# Side-chain recognition of a Prevotellaceae acyltransferase by a nanobody

The starting design was a 118-residue nanobody (VHH) modelled against the strands and adjoining loops of an acyltransferase from Prevotellaceae. All structures and binding effects described here were predicted by computation, and none was measured.

Target sequence: MRLIGIKIGKNAHIGANVTITMNCVLLTHYLTPHKDGNLTYDTGKLTIGNDVFIGANSVIATPVTIGDNVVIAAGSVVTRNIPSNCLVGGVPARVLRNFVVDK

Starting nanobody: QVQLVETGGGLVQPGGSLKLSCAASGSISFIFRMGWYRQAPGKQRELVATMYYTGHIKSEDSVKGRFTISRDNAKNTVYLQMNSLKPEDTAVYYCNAIVTGSDSGEYWGQGTQVTVSS

Predicted starting complex, target first:
Amino acid sequence: MRLIGIKIGKNAHIGANVTITMNCVLLTHYLTPHKDGNLTYDTGKLTIGNDVFIGANSVIATPVTIGDNVVIAAGSVVTRNIPSNCLVGGVPARVLRNFVVDK
Amino acid sequence: QVQLVETGGGLVQPGGSLKLSCAASGSISFIFRMGWYRQAPGKQRELVATMYYTGHIKSEDSVKGRFTISRDNAKNTVYLQMNSLKPEDTAVYYCNAIVTGSDSGEYWGQGTQVTVSS
């Protein structure tokens, strides 16, 4: 298992023991449409906690906060923040299982 | 499906030692983490020690220095060496595994009783 990720700029913070597997895309920016028809290119912060596994071919499609002790199933498209202690998956990703909290 | 089988529980005097084993079997694609929880009567289940696939260990402060978690990846087995046992360690000890891939989920063993009593 190895990291084959996209470039992560200074708008991303990744904790300890995080595995980003093959062909994952992690975005720190997004397009904002406006009523006048214009688009702006905006930047958000991607935050990933500790002990996180991101399965292959997953997309973090917008800047989100991902907690600790998280598994992102392969092929997932993450569009919302992910709480700690869960398994998420799907397109768009949803919480599939909540794990027992470690306290 | 994944099955977890604990062994090694029993009755021991204060200050004694026990070693718990938990073997995972079945359709195991990838074990994200594997470890031990315990539940004493009338209390909530609490983490004792768990080990992530990276080798990162998380353990309860009250057992640090007394309990050591280890693993044998070839056997999909995790161990808990419990030394300097106290009556407060009396509980049912449950093996826990978080597995990902085709059989993803959180799995629990049936538990093994550890009783520390004179």

Residues are numbered sequentially along each chain, without an antibody numbering scheme. The binder's CDR1 lay over target Phe53 and Val71, while CDR2 met a polar patch around target Asn17, Asp51 and Asn69. CDR3 and nearby framework residues covered target Phe99 and Val100, and binder Arg33 and Lys58 formed salt bridges with target Asp102. This design was the initial baseline, the running best from which each variant was made and against which it was judged.

1. Ile98→Glu/Ser104→Asn altered CDR3, where the isoleucine rested on target Phe99 and the serine grazed target Leu87 and Arg97. The variant ranked far lower and was dropped. It had no reliable pose, although a charge beside the phenyl ring may have been costly.

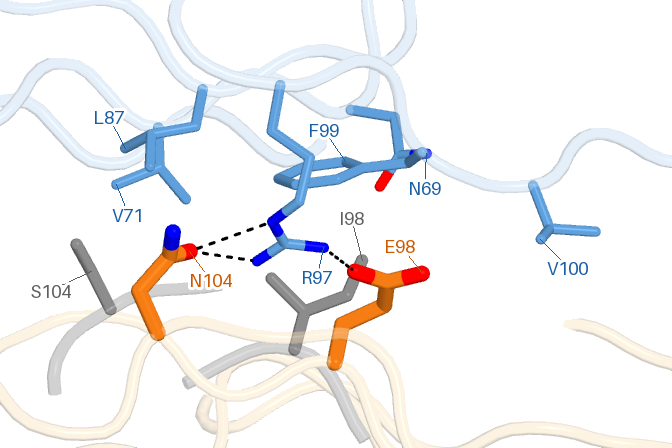
Ile98→Glu/Ser104→Asn near target Leu87, Arg97 and Phe99, with old side chains gray, new ones orange and target residues blue. Here and below, any dashes link polar atoms that lie close in one sampled model; only those that persist from model to model count as bonds in the text.

2. His56→Tyr/Thr100→Trp replaced a CDR2 histidine that touched target Asn17 and hydrogen-bonded to Asp51, and a CDR3 threonine lying against target Val71. The modelled interface deteriorated sharply, and the binder could not be placed with confidence. Either larger ring might have crowded its site.

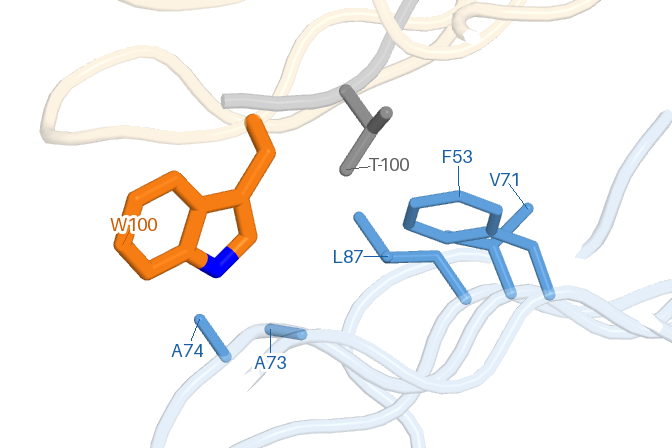
Thr100→Trp beside target Phe53, Val71 and Ala73.

3. Tyr52→Asn changed a CDR2 residue that lay against target Asp51 and Asn69 and hydrogen-bonded to the latter. This replacement alone came out far behind in the prediction, with no dependable pose. Asparagine can form hydrogen bonds too, but probably lacked the reach and packing surface of tyrosine.

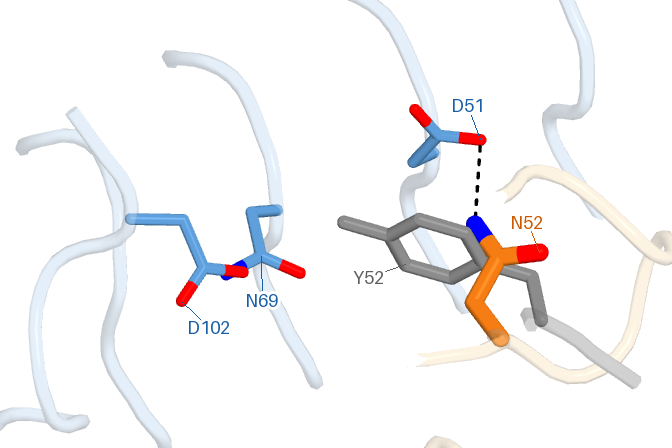
Tyr52→Asn with target Asp51, Asn69 and Asp102.

4. Phe30→Trp enlarged the CDR1 ring resting on target Phe53. The variant ranked about level, so the baseline stood. Tryptophan kept that contact, and binder Thr54 gained a hydrogen bond to target Asn17, while binder Tyr37, Tyr52 and His56 each lost some packing. These shifts may have cancelled out.

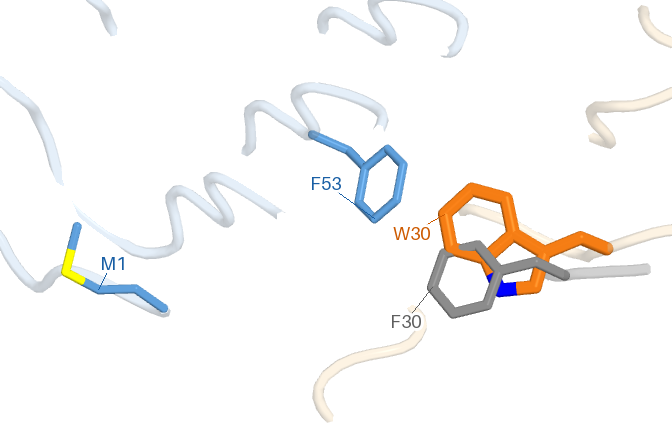
Phe30→Trp beside target Met1 and Phe53.

5. Phe32→Lys/Arg33→Ser/Tyr52→Arg spanned CDR1 and CDR2. The phenylalanine had nestled among target Asp51, Phe53, Asn69 and Val71, the arginine had paired with target Asp102, and the tyrosine had bonded to target Asn69. The combination was computed to be highly unfavorable. No credible pose emerged, and the loss could not be assigned to any one replacement.

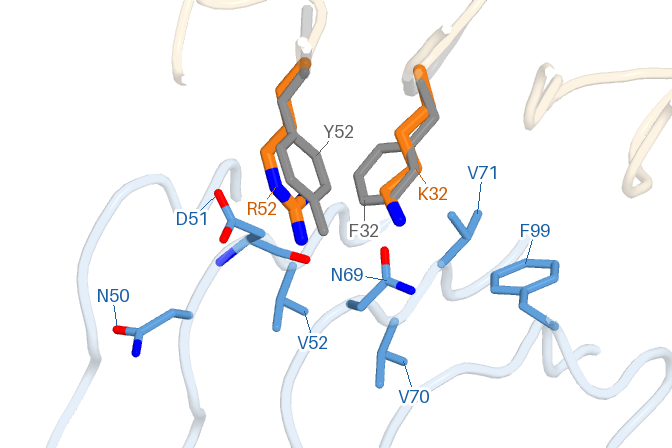
Phe32→Lys/Tyr52→Arg laid onto the earlier design's pose, near target Asp51, Asn69 and Val71.

6. Val99→Met/Thr100→Ser/Ser104→Leu changed CDR3, where the valine had no steady target contact, the threonine met target Val71, and the serine only brushed target Leu87 and Arg97. The modelled interface improved, and this variant became the baseline. Binder Leu104 now lay against target Ala73 and Leu87, binder Ser100 touched target Phe53 and Val71, and the methionine found no steady partner. Binder Arg33 gained a hydrogen bond to target Asn69, while binder Glu106 lost its bond to the target Val100 backbone and settled against target Arg97. Better nonpolar coverage by leucine was a plausible cause, though it was not tested alone.

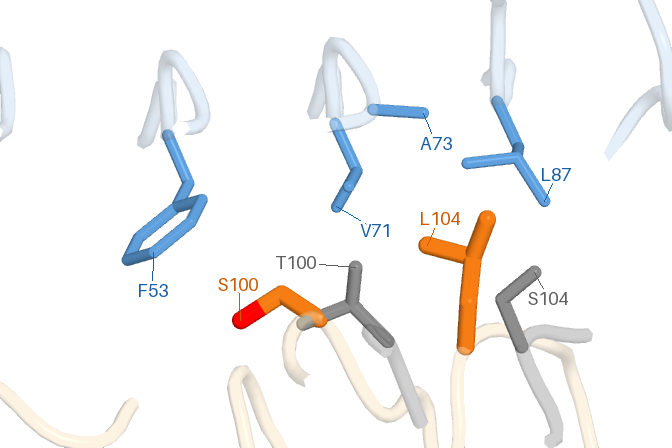
Thr100→Ser/Ser104→Leu with target Phe53, Val71, Ala73 and Leu87.

7. Arg33→Phe exchanged the CDR1 side chain that bonded to target Asn69 and formed a salt bridge with target Asp102. The variant ranked far worse, and its placement was uncertain. A phenyl ring can supply neither interaction, which probably explained the decline.

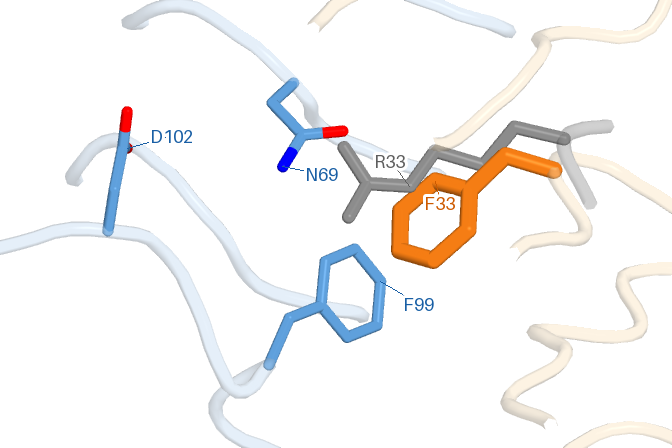
Arg33→Phe near target Asn69, Phe99 and Asp102.

8. Arg33→His/Tyr53→Ile/Thr54→Ser replaced the same arginine and a pair of CDR2 residues. The tyrosine had bonded to target Thr19 and touched Phe53, and the threonine had met target Asn17. In the prediction the variant fell far behind, without a trustworthy pose. Histidine, shorter and mostly neutral, may have been a poor partner for target Asp102.

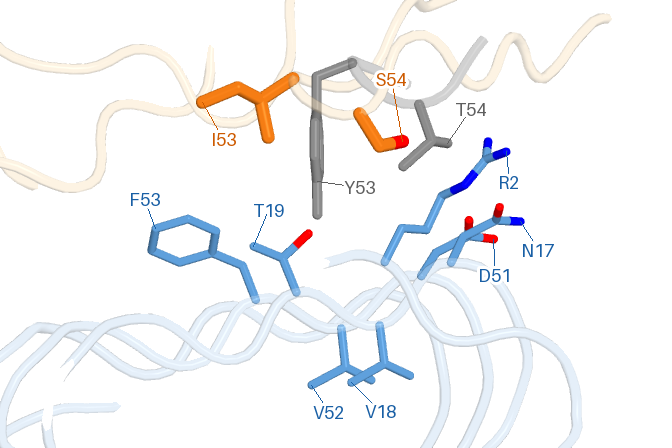
Tyr53→Ile/Thr54→Ser near target Asn17, Thr19 and Phe53.

9. Tyr52→Ser/His56→Arg replaced the CDR2 rings that lay against target Asp51 and hydrogen-bonded to target Asn69 and Asp51, respectively. The pair was computed to be strongly unfavorable, and no binding mode could be assigned. A positive charge near the aspartate apparently could not make up for the fitted rings.

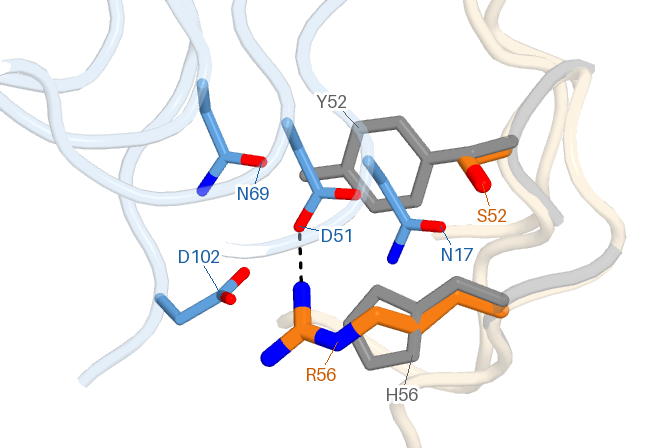
Tyr52→Ser/His56→Arg with target Asn17, Asp51 and Asn69.

10. Phe30→Trp/Glu106→Ile changed the CDR1 ring on target Phe53 and a CDR3 glutamate that lay against target Arg97 and Phe99, forming a salt bridge with the former. The variant ranked higher and became the baseline. Both new residues kept their packing partners, although the salt bridge was gone. Binder Phe32 gained packing against target Asn69, and binder Tyr53 lost its contact with target Phe53. Because tryptophan alone had been neutral on an earlier baseline, isoleucine may have contributed more, perhaps by suiting the phenyl ring and the arginine's hydrocarbon stem.

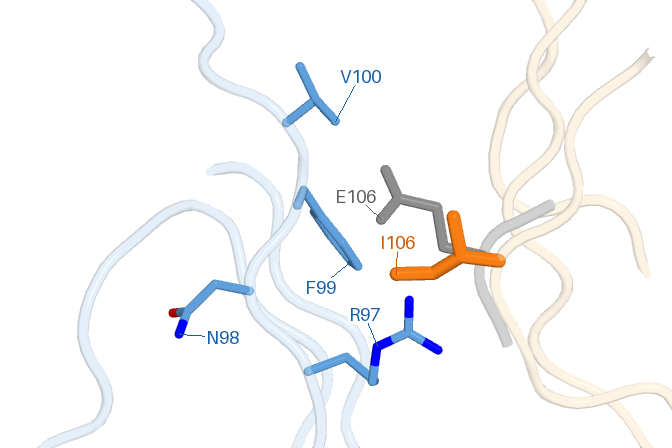
Glu106→Ile beside target Arg97, Phe99 and Val100.

11. Arg33→Glu/Tyr52→Asp/Ser100→Ala altered the binder's links to target Asp102, Asn69 and Asp51, along with the serine against target Phe53 and Val71. The modelled interface deteriorated severely, leaving no reliable pose. The new carboxylates were probably repelled by the target's aspartates, and the alanine's effect could not be separated.

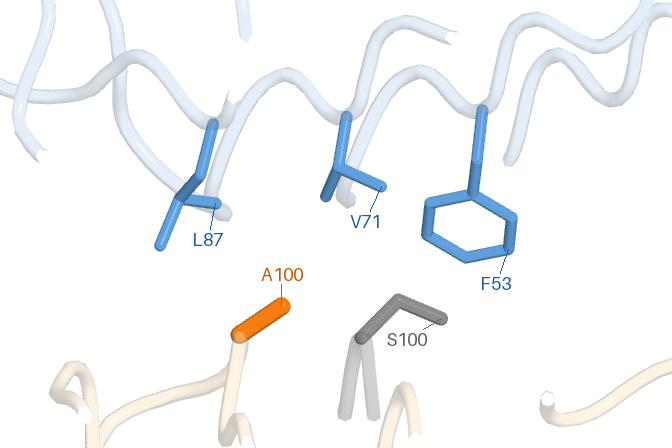
Ser100→Ala near target Phe53, Val71 and Leu87.

12. Arg33→Asn/Tyr52→Arg/Ile98→Trp touched every CDR, replacing partners of target Asp102, Asn69 and Phe99, respectively. The result ranked far below the baseline and could not be positioned confidently. An arginine at binder position 52 seemingly did not compensate for the one removed, though the bulky tryptophan might also have interfered.

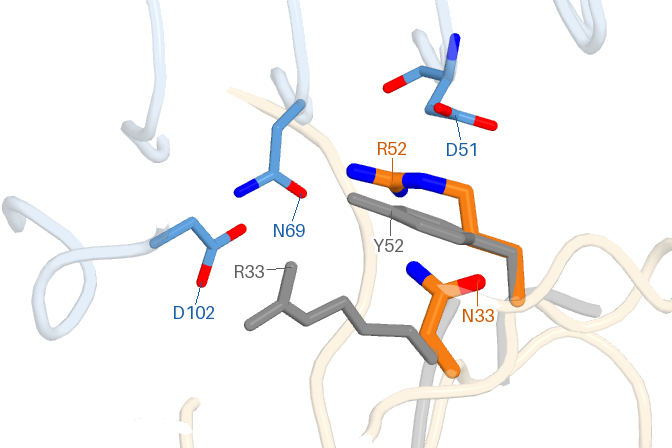
Arg33→Asn/Tyr52→Arg laid onto the earlier design's pose, with target Asp51, Asn69 and Asp102.

13. Phe32→Arg replaced the CDR1 ring seated among target Asp51, Phe53, Asn69 and Val71. On its own, this was computed to be very unfavorable, and no convincing pose remained. Despite the nearby aspartate, the site appeared to need nonpolar packing more than a complementary charge.

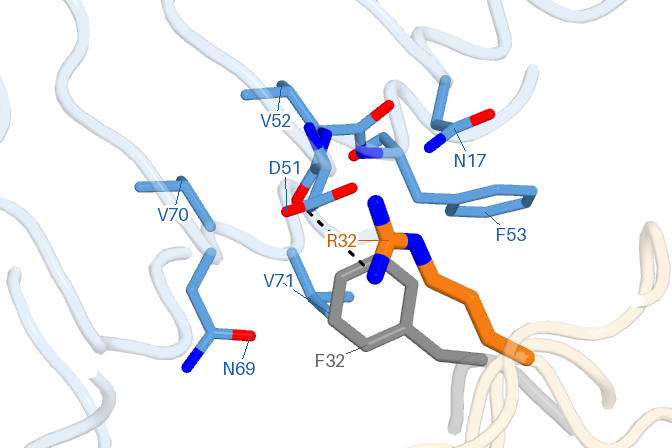
Phe32→Arg among target Asp51, Phe53, Asn69 and Val71.

14. Tyr53→Asn shortened a CDR2 residue that by then had no steady contact with the target. The variant came out ahead in the prediction and was carried forward as the baseline. Asparagine hydrogen-bonded to target Thr19, as tyrosine had in earlier designs. The compact amide probably reached that hydroxyl more readily in the altered interface.

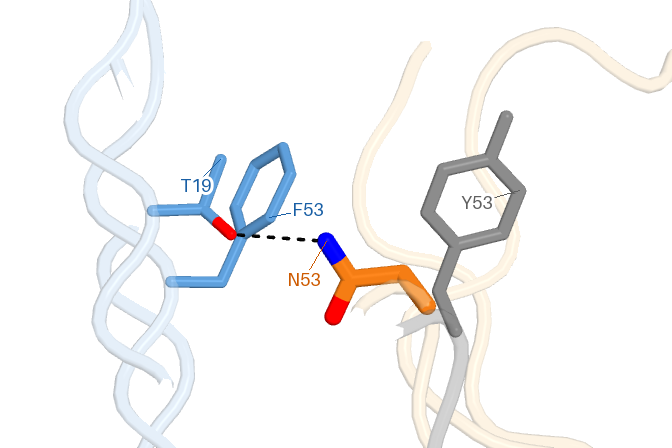
Tyr53→Asn beside target Thr19 and Phe53.

15. Trp30→Phe/Tyr52→Ser reverted the CDR1 tryptophan, which now touched target Thr21 and Phe53, and removed the ring against target Asp51 and Asn69. The variant ranked much worse, with its pose unresolved. Since the rings at binder position 30 had earlier performed alike, loss of the tyrosine was the likelier cause.

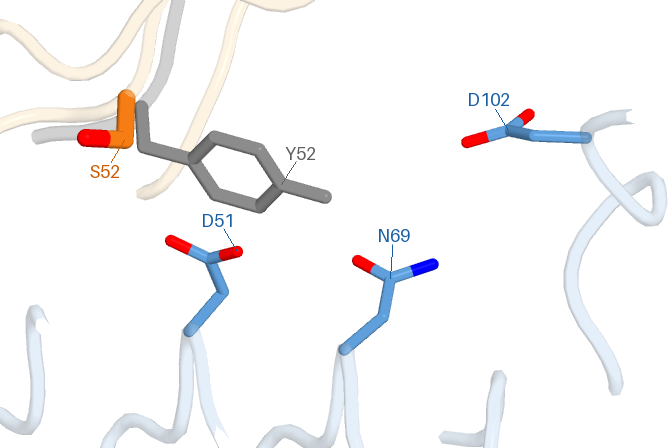
Tyr52→Ser laid onto the earlier design's pose, near target Asp51, Asn69 and Asp102.

16. Ser100→Leu/Leu104→Gly redistributed bulk in CDR3, where the serine met target Phe53 and Val71 and the leucine covered target Ala73 and Leu87. The modelled interface deteriorated greatly. The new leucine kept the serine's partners, but glycine made no steady contact, and binder Phe32 lost packing against target Val52 and Asn69. Both the uncovered patch and crowding near CDR1 may have mattered.

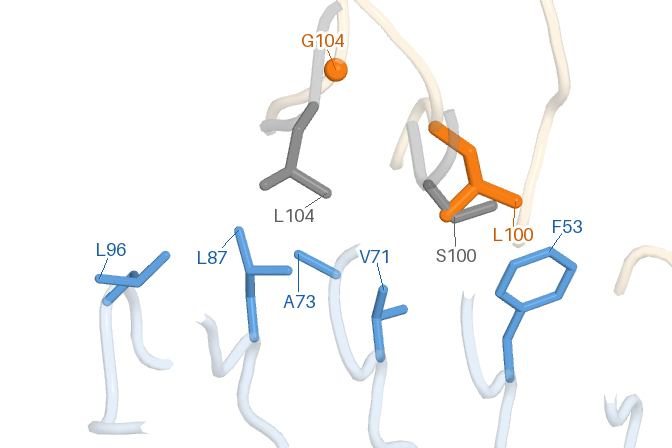
Ser100→Leu/Leu104→Gly with target Phe53, Val71, Ala73 and Leu87.

17. Phe32→Met/Tyr52→Asn replaced the rings that shared target Asp51 and Asn69, the phenylalanine also reaching target Val52, Phe53 and Val71. The prediction put this variant far behind and gave no firm placement. The asparagine replacement had been damaging alone, so little could be inferred about methionine.

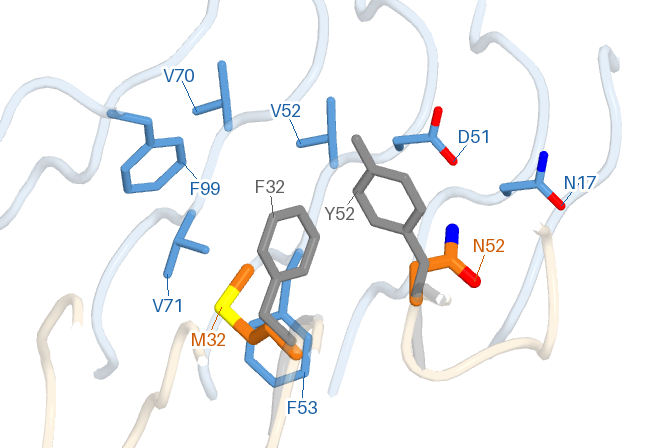
Phe32→Met/Tyr52→Asn laid onto the earlier design's pose, near target Asp51, Val52, Phe53 and Val71.

18. Arg33→Lys/Tyr52→Ser changed the residues that hydrogen-bonded to target Asn69 and also met target Asp102 and Asp51, respectively. The variant ranked much lower. Lysine kept the hydrogen bond but not the salt bridge, and serine only skimmed target Asn17 and Asp51. Binder Lys58 gained packing against target Asp102, but binder Tyr37, Asn53 and His56 lost hydrogen bonds. Conserving the charge was apparently not enough to hold this network, at least without the tyrosine.

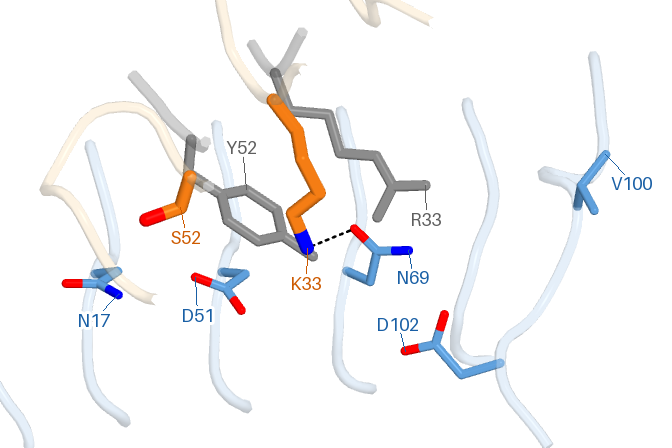
Arg33→Lys/Tyr52→Ser with target Asn17, Asp51, Asn69 and Asp102.

19. Lys58→Arg/Leu104→Trp/Gly105→Met enlarged the CDR2 lysine paired with target Asp102, the CDR3 leucine on target Ala73 and Leu87, and a glycine that grazed the latter. Together they were computed to be strongly unfavorable. Arginine kept the salt bridge and bonded to the backbone of target Lys103, tryptophan spread over target Phe53, Val71, Ala73 and Leu87, and methionine brushed target Arg97. Binder Ser100 lost its packing, possibly displaced by tryptophan, but the contacts did not fully explain so large a decline.

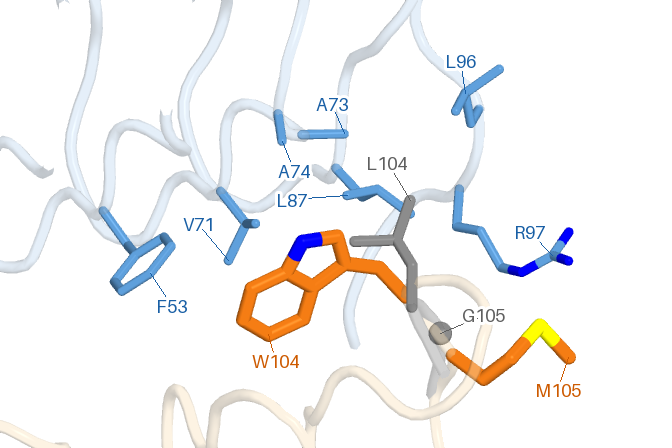
Leu104→Trp/Gly105→Met near target Phe53, Val71, Ala73, Leu87 and Arg97.

The best design overall was variant 14, which carried Phe30→Trp/Tyr53→Asn/Val99→Met/Thr100→Ser/Ser104→Leu/Glu106→Ile. It ranked far better than the starting design, and its interface was predicted with confidence.

Final nanobody: QVQLVETGGGLVQPGGSLKLSCAASGSISWIFRMGWYRQAPGKQRELVATMYNTGHIKSEDSVKGRFTISRDNAKNTVYLQMNSLKPEDTAVYYCNAIMSGSDLGIYWGQGTQVTVSS

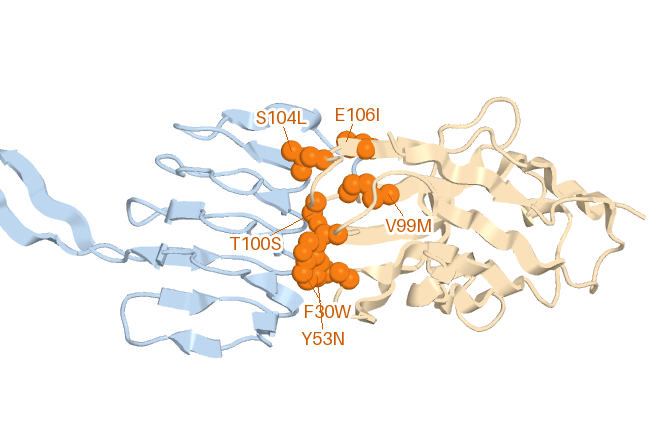
The whole final complex, with the target pale blue, the binder pale orange and the side chains that differ from the start as orange spheres.

The predictions favored a binder that kept Phe32 against target Phe53 and Val71, Arg33 between target Asn69 and Asp102, and Tyr52 against target Asp51 and Asn69. A single replacement at each of these positions sharply weakened predicted binding. Binder His56, Lys58 and Ile98 supplied a supporting hydrogen bond, salt bridge and nonpolar contact, respectively, but were changed only in combinations. Framework Tyr37, Leu47 and Trp108, which covered target Val100 and Asp102, were never varied.

Around that core, the predictions favored a short polar side chain at binder position 53, facing target Thr19, and accepted phenylalanine or tryptophan at position 30. Combined replacements pointed to a small residue at binder position 100 and medium-sized aliphatic ones at 104 and 106, over target Ala73, Leu87, Arg97 and Phe99. The predictions disfavored a positive charge at binder position 32, loss of the arginine at 33 and loss of the tyrosine at 52. With less certainty about the individual cause, they also disfavored acidic groups facing the target's aspartates, bulk at binder position 100, and either glycine or tryptophan at 104.